User: A histidine on a helix stands out in this site on the abasic site processing protein.

The target sequence is: MDIFPSDDCPLILSNENELEWRKAKFGMLPPYAKEIAFKYATYNARTETVQQKRSFKHAWLNDQFALIPVEAIYEPKYVNGKAHWYGIFRQDRQPFTLAAIYEETLIDEQKVRSMSLLTINADHHPFMKQFHKPDDEKRSVIVIPDNLRNDWLNCTHTEAKDFFLDMPANEFASMPKAEMKNYD

The starting nanobody is: QVQLVESGGGLVQAGGSLRLSCAASGRTDSIFFTGWFRQAPGKEREIVGAINLNKGRTYYADSVRGRVTISRDYAQNTVYLQMNSLKPEDTAVYYCAAALLGWIIDDVLKGNADYWGQGTQVTVSS

In silico complex, binder last:
Amino acid sequence: MDIFPSDDCPLILSNENELEWRKAKFGMLPPYAKEIAFKYATYNARTETVQQKRSFKHAWLNDQFALIPVEAIYEPKYVNGKAHWYGIFRQDRQPFTLAAIYEETLIDEQKVRSMSLLTINADHHPFMKQFHKPDDEKRSVIVIPDNLRNDWLNCTHTEAKDFFLDMPANEFASMPKAEMKNYD
Amino acid sequence: QVQLVESGGGLVQAGGSLRLSCAASGRTDSIFFTGWFRQAPGKEREIVGAINLNKGRTYYADSVRGRVTISRDYAQNTVYLQMNSLKPEDTAVYYCAAALLGWIIDDVLKGNADYWGQGTQVTVSS
Repeated sequence: MDIFPSDDCPLILSNENELEWRKAKFGMLPPYAKEIAFKYATYNARTETVQQKRSFKHAWLNDQFALIPVEAIYEPKYVNGKAHWYGIFRQDRQPFTLAAIYEETLIDEQKVRSMSLLTINADHHPFMKQFHKPDDEKRSVIVIPDNLRNDWLNCTHTEAKDFFLDMPANEFASMPKAEMKNYD
Repeated sequence: QVQLVESGGGLVQAGGSLRLSCAASGRTDSIFFTGWFRQAPGKEREIVGAINLNKGRTYYADSVRGRVTISRDYAQNTVYLQMNSLKPEDTAVYYCAAALLGWIIDDVLKGNADYWGQGTQVTVSS
């Protein structure tokens, strides 16, 4: 399922060690935002700078961690100078979860939940480095394996580095996005 | 415009237990953290613990870790402080406090909050 800016997406939280399914808008609205149409792009939060960025630091410093369940992620791969979109998915075809931060913001006296995906450097990742432009820094979302989901959801921002794991290349596959509809 | 009322204080023997309540009223949907603080005679007010009301995450001072639990009743807008294995040095006035949206937990743990209750006395006899 593709996630687009300002769309609601499923979000998994922990409340007193119980998993809760909620919805959140893709694209963080920091606590100072006054309207849903926030002018800054806040879809991805780089873990290297998240603690200092005004859009993200409140969520980060308050340990507001979440999981985003997905069936695939989509990245451009450059072949002969042209971008070709690829779906990246588990070889066993099971859904997986991505590390995120979230925010609750008052807009017109109503709470609005929003989120950003956390990203790490992937320049040296054996699988993810093949995506994006050849000269651009490679970034990857963070896959949180099933056995670490509760630990991630309940960690502090000082413990969060322990969860910045490389996507396990031998557990994932990719194919052109157009072929995803024909393959099951 | 949030009002906080503590209750449940009293006299208890060392080794005993006590549960304090913090009932919130008014604009309770704006509360992001509820914190518990205490002030013993002649001492500065100190953090006991706090809860993030949206996430449910709890935080505790080292001096009470393992002996206290903060919980909530969402339907009643009430936050509880369960204290076990009480010691005479736990004798203090206990306050609850509310920090609104926008606060960072580190600042709340240092004693920053927007609204405060009147306090409830806890006395632990030896």

How do they meet?

Advisor: All structures and binding outcomes here are predicted, not measured. Numbering is sequential along each chain, not by an antibody scheme. The binder's CDR3 loop hydrogen-bonds through its backbone to that histidine, H58, and to target N62. CDR1 rests against the same two residues, while CDR2 gathers around target D63.

User: What does the first step, G102I in CDR3, do?

Advisor: It is a predicted loss. Binder G102 only grazes target P31 and H58, and with isoleucine the nanobody cannot be placed reliably. A side chain that branches next to the backbone may suit this loop poorly. The starting design remains the current lead.

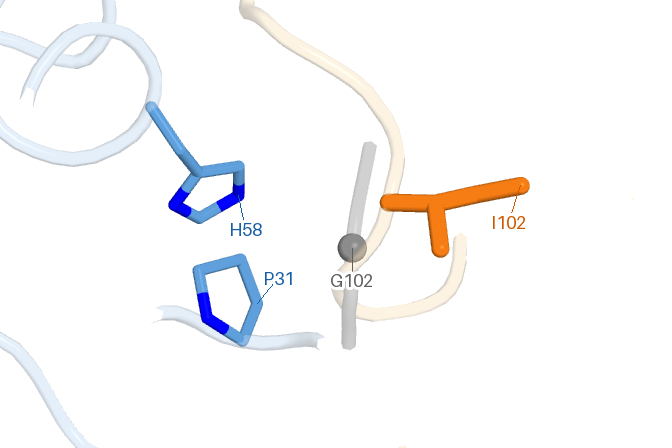
Binder G102I beside target P31 and H58, with the old residue gray, the new orange and the target's blue. In every panel, a dashed line is a polar contact in that particular model; only those that persist from model to model count as bonds in the text.

User: And K55N in CDR2?

Advisor: That is a large predicted gain, and it becomes the current lead. The lysine lies against target D63 and hydrogen-bonds to its backbone. Asparagine instead bonds to target Y102 and pairs backbone to backbone with target E16. Binder N54 also settles against target E104, and binder R57 against D63. The shorter, neutral side chain probably lets the loop seat more closely.

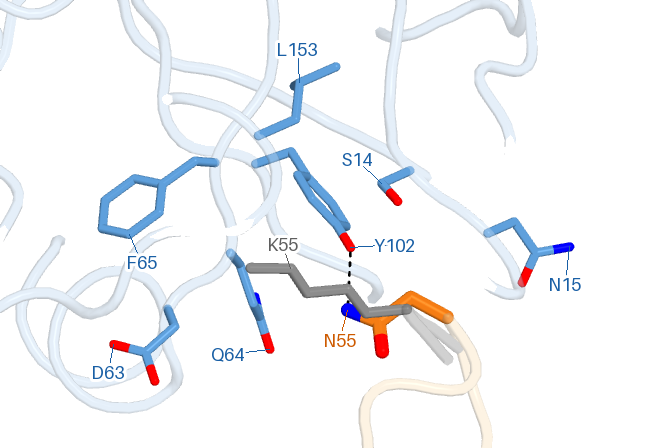
Binder K55N with target N15, D63, Y102 and L153.

User: What about G56E next door?

Advisor: It is predicted to be severely damaging. Binder G56 brushes target N15 and E16, and the variant has no dependable placement. Glutamate may crowd the loop or be repelled by E16.

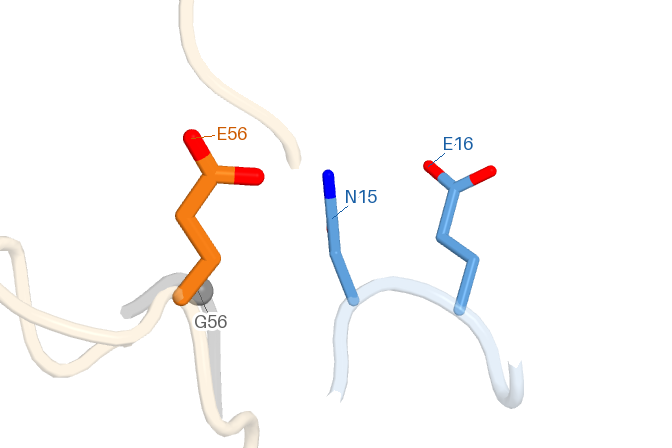
Binder G56E near target N15 and E16.

User: How do N54D and Y59V fare together in CDR2?

Advisor: The pair is far inferior by the score. In the current lead, binder N54 touches target E104 and hydrogen-bonds to target K111, while binder Y59 bonds to target D63. The variant's position is uncertain. Aspartate could repel E104, and valine lacks tyrosine's hydroxyl, but their effects cannot be separated.

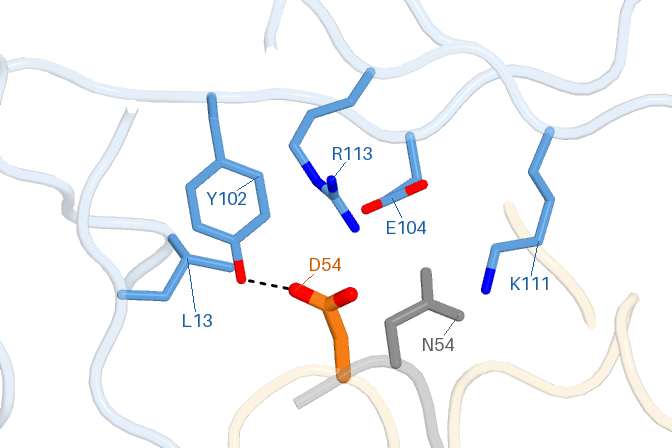
Binder N54D among target Y102, E104 and K111.

User: What of F33D in CDR1 with L101Q in CDR3?

Advisor: A large predicted loss follows. Binder F33 rests on target N62, and binder L101 on target L106. With both made polar, no convincing complex emerges. Losing nonpolar surface is a plausible cause, though either change could be responsible.

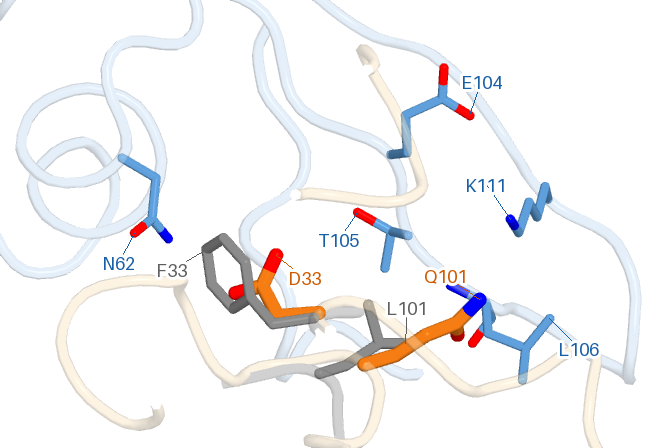
Binder F33D and L101Q laid onto the earlier pose, with target N62, E104 and L106.

User: Suppose Y59R is combined with G102Y?

Advisor: That is predicted to be strongly deleterious. Binder Y59's bond to target D63 disappears, and arginine finds no stable partner despite its opposite charge. Binder Y102 only skims target P31 and H58, as glycine does. Binder R57 gains contacts with target L153 and N154, but binder N55 loses its bond to the target's Y102.

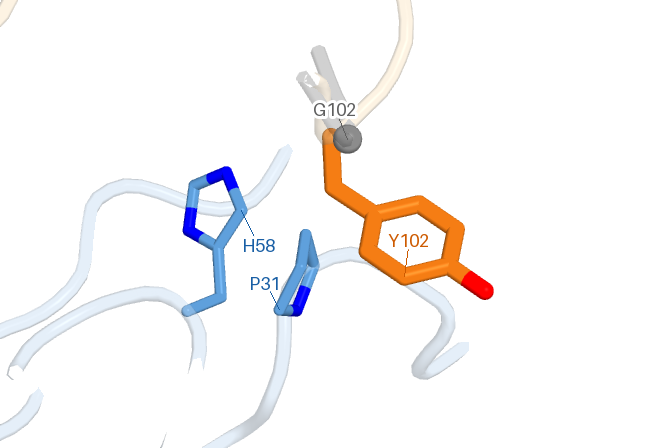
Binder G102Y beside target P31 and H58.

User: What happens with F32L in CDR1?

Advisor: It is predicted to be beneficial, and joins K55N in the current lead. Phenylalanine presses on target H58, whereas leucine makes only glancing contact with H58 and N62. No new interaction explains the improvement.

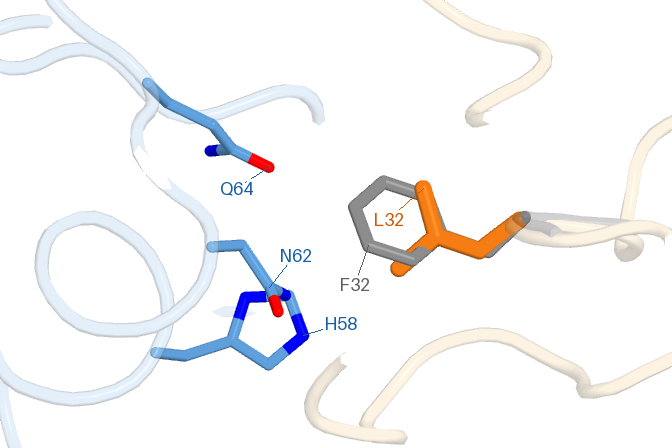
Binder F32L with target H58, N62 and Q64.

User: And F33W with W103T in CDR3?

Advisor: This design is superior by the score, so both changes carry forward. Binder W33 lies against target N62 as phenylalanine does, and binder T103 keeps the backbone hydrogen bonds to target H58 and N62. Those bonds evidently need no large ring at position 103. The contacts do not reveal which change helps.

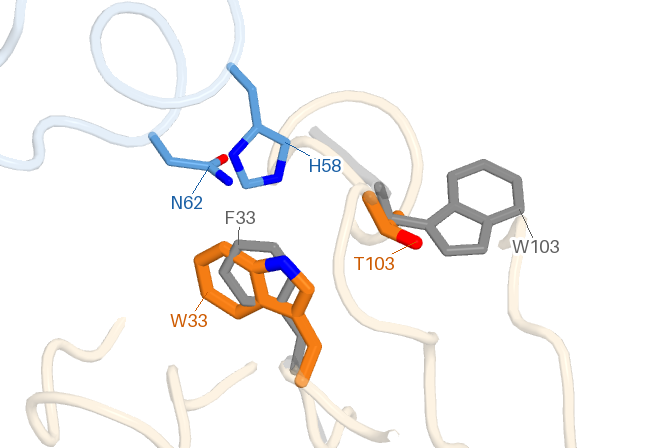
Binder F33W and W103T by target H58 and N62.

User: How does R57F in CDR2 compare?

Advisor: It is far inferior to the current lead by the score. Binder R57 leans on target D63 and hydrogen-bonds to the backbone of target N154 and C155. Phenylalanine touches D63 and N154, but its ring cannot donate those bonds. Binder N54 and N55 trade their bonds to target K111 and Y102 for target Q64 and D63, and binder T103 loses its bond to target H58. Bulk alone seems insufficient here.

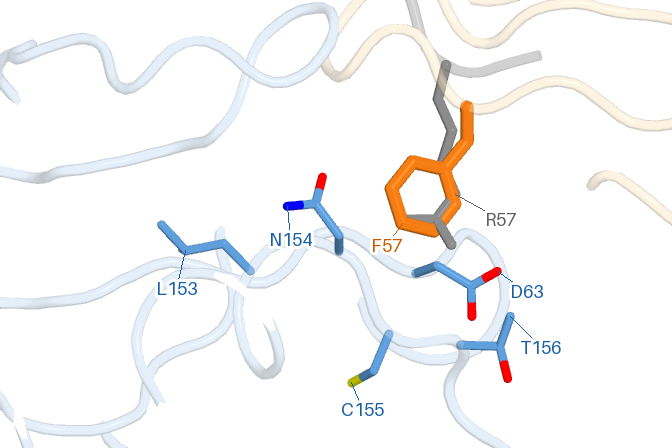
Binder R57F with target D63, N154 and C155.

User: What does Y59N do by itself?

Advisor: The step brings a large predicted loss. The bond to target D63 goes and asparagine holds no lasting contact, although binder R57 adds a bond to the backbone of target L153. Since arginine also finds no partner here, tyrosine's combination of reach, rigidity and hydroxyl probably matters.

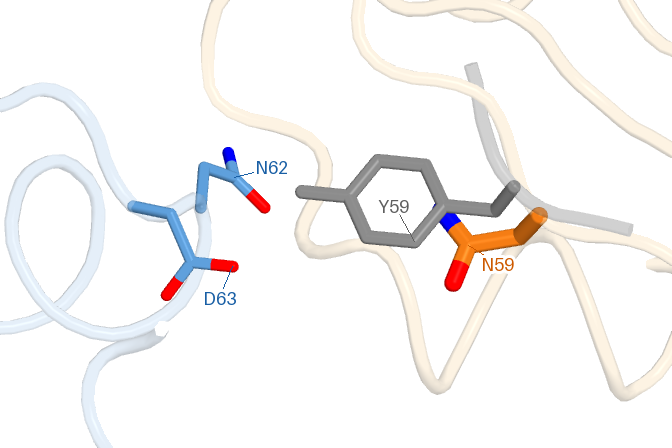
Binder Y59N near target N62 and D63.

User: What if N55K restores the lysine, alongside I104S in CDR3?

Advisor: Together they are predicted to be highly damaging. Lysine exchanges the bonds to target E16 and Y102 for bonds to the backbone of target D63 and L153. Binder I104 nestles against target H58 and L61, while serine hardly reaches H58. The nanobody shifts, gaining contacts with target E109 and L106 but losing others, including binder W33 on target N62 and binder N54 to target K111.

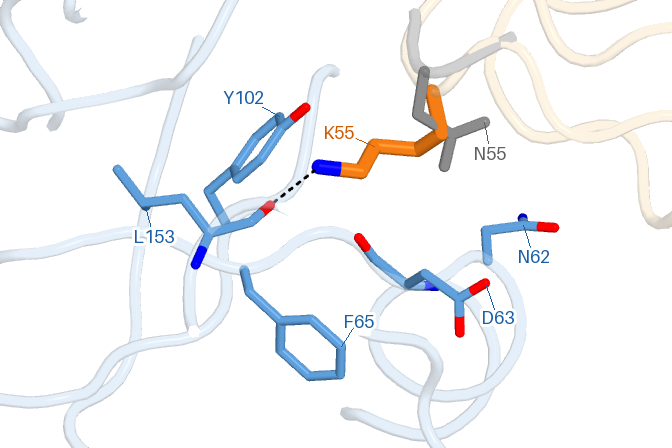
Binder N55K, with the old binder laid onto the new pose, near target D63, Y102 and L153.

User: And N55K paired with W33Y?

Advisor: By the score, that is far inferior. Binder Y33 stays against target N62 and adds a hydrogen bond to it. Lysine again abandons target E16 and Y102 for the D63 backbone, and binder R57 no longer rests on D63. The earlier K55N step suggests lysine is the main cost, though W33Y is not tested alone.

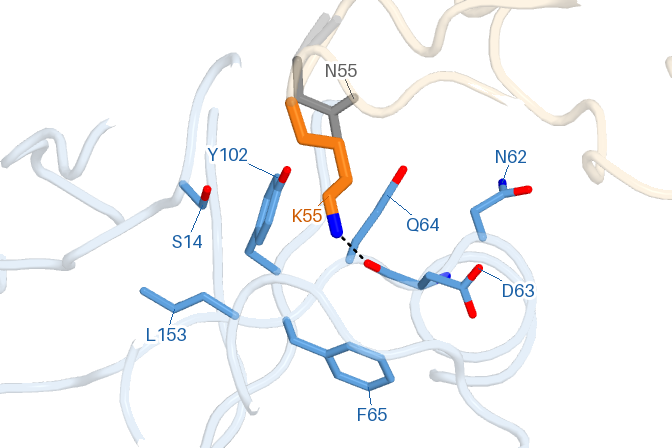
Binder N55K among target D63, Q64 and Y102.

User: How about N55Y with R57S?

Advisor: The combination is predicted to be severely deleterious. It replaces the binder residues that bond to target E16, Y102, N154 and C155, and no trustworthy arrangement results. Tyrosine may be too bulky, serine too short, or both.

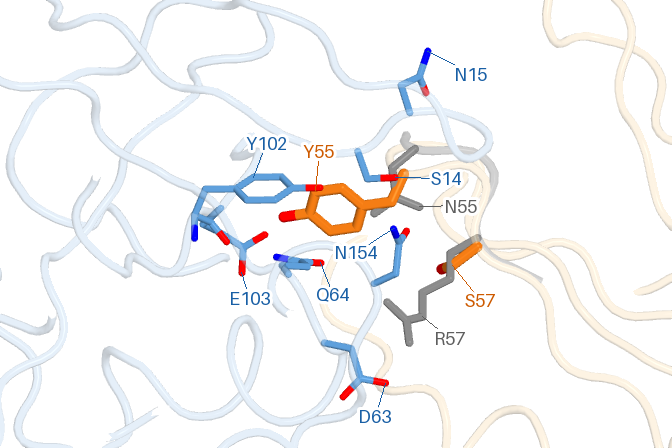
Binder N55Y and R57S laid onto the earlier pose, with target D63, Y102 and N154.

User: What comes of R57H with G102Y?

Advisor: The result is a large predicted loss. Histidine touches target D63 and N154, but bonds to the backbone of L153 in place of N154 and C155. Binder Y102 keeps the backbone bond to target H58 that glycine makes in the current lead, and adds contact with target P31. Despite some other new contacts, binder N54 loses its bond to target K111, and binder N55 its bonds to target E16 and Y102. This resembles the R57F step, hinting that position 57 helps organize CDR2.

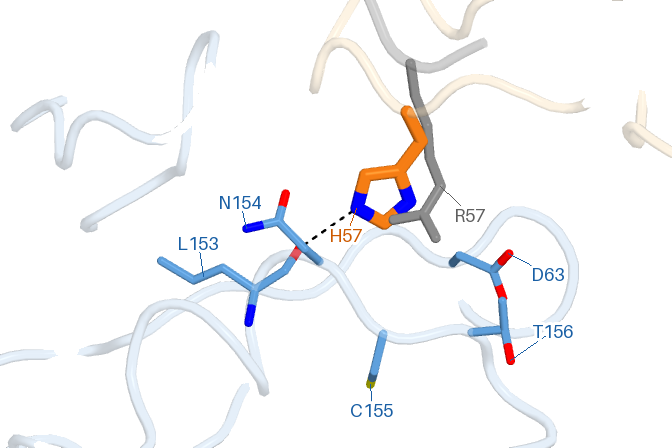
Binder R57H with target D63, L153, N154 and C155.

User: And Y59R with I104R?

Advisor: They are predicted to be very damaging. Binder Y59 bonds to target D63 and binder I104 covers target H58 and L61, whereas the double-arginine variant cannot be positioned with confidence. A charge beside L61 may be costly, but neither change is isolated.

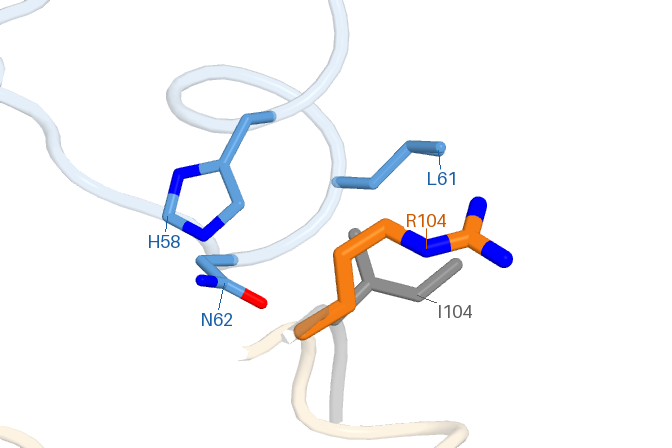
Binder I104R beside target H58, L61 and N62.

User: Which design is best overall?

Advisor: The one carrying F32L, F33W, K55N and W103T. It is far superior to the start by the score, and its predicted interface is confident.

Its sequence is: QVQLVESGGGLVQAGGSLRLSCAASGRTDSILWTGWFRQAPGKEREIVGAINLNNGRTYYADSVRGRVTISRDYAQNTVYLQMNSLKPEDTAVYYCAAALLGTIIDDVLKGNADYWGQGTQVTVSS

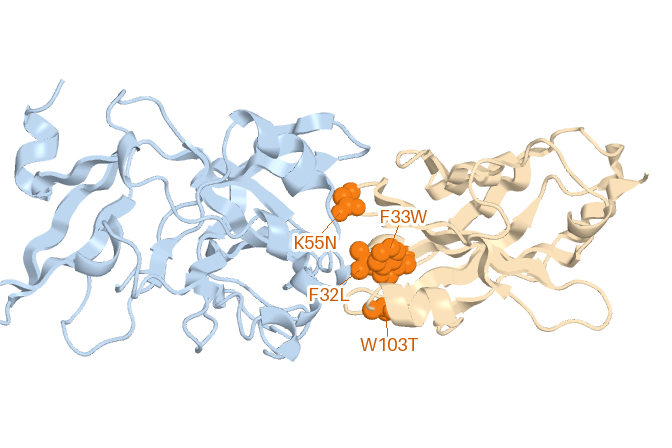
The whole final complex, target pale blue and binder pale orange, with side chains that differ from the start as orange spheres.

User: What does this target want from a binder?

Advisor: In CDR2, the predictions favor precise polar contacts: binder N54 for target E104 and K111, N55 for target E16 and Y102, R57 for the backbone of target N154 and C155, and Y59 for target D63. Framework R72 adds a salt bridge to target E16.

They also favor backbone hydrogen bonds from binder G102, T103 and I105 to the helix bearing target H58 and N62. Around these sit a binder aromatic at 33 against N62, and the nonpolar binder residues L101 and I104 against target L106 and L61, respectively. Leucine is preferred to phenylalanine at binder position 32.

They disfavor lysine at binder position 55, glutamate at 56, isoleucine at 102, and replacing R57 or Y59. Acidic or strongly polar replacements at 33, 54, 101 and 104 also look risky, though that evidence comes only from paired changes.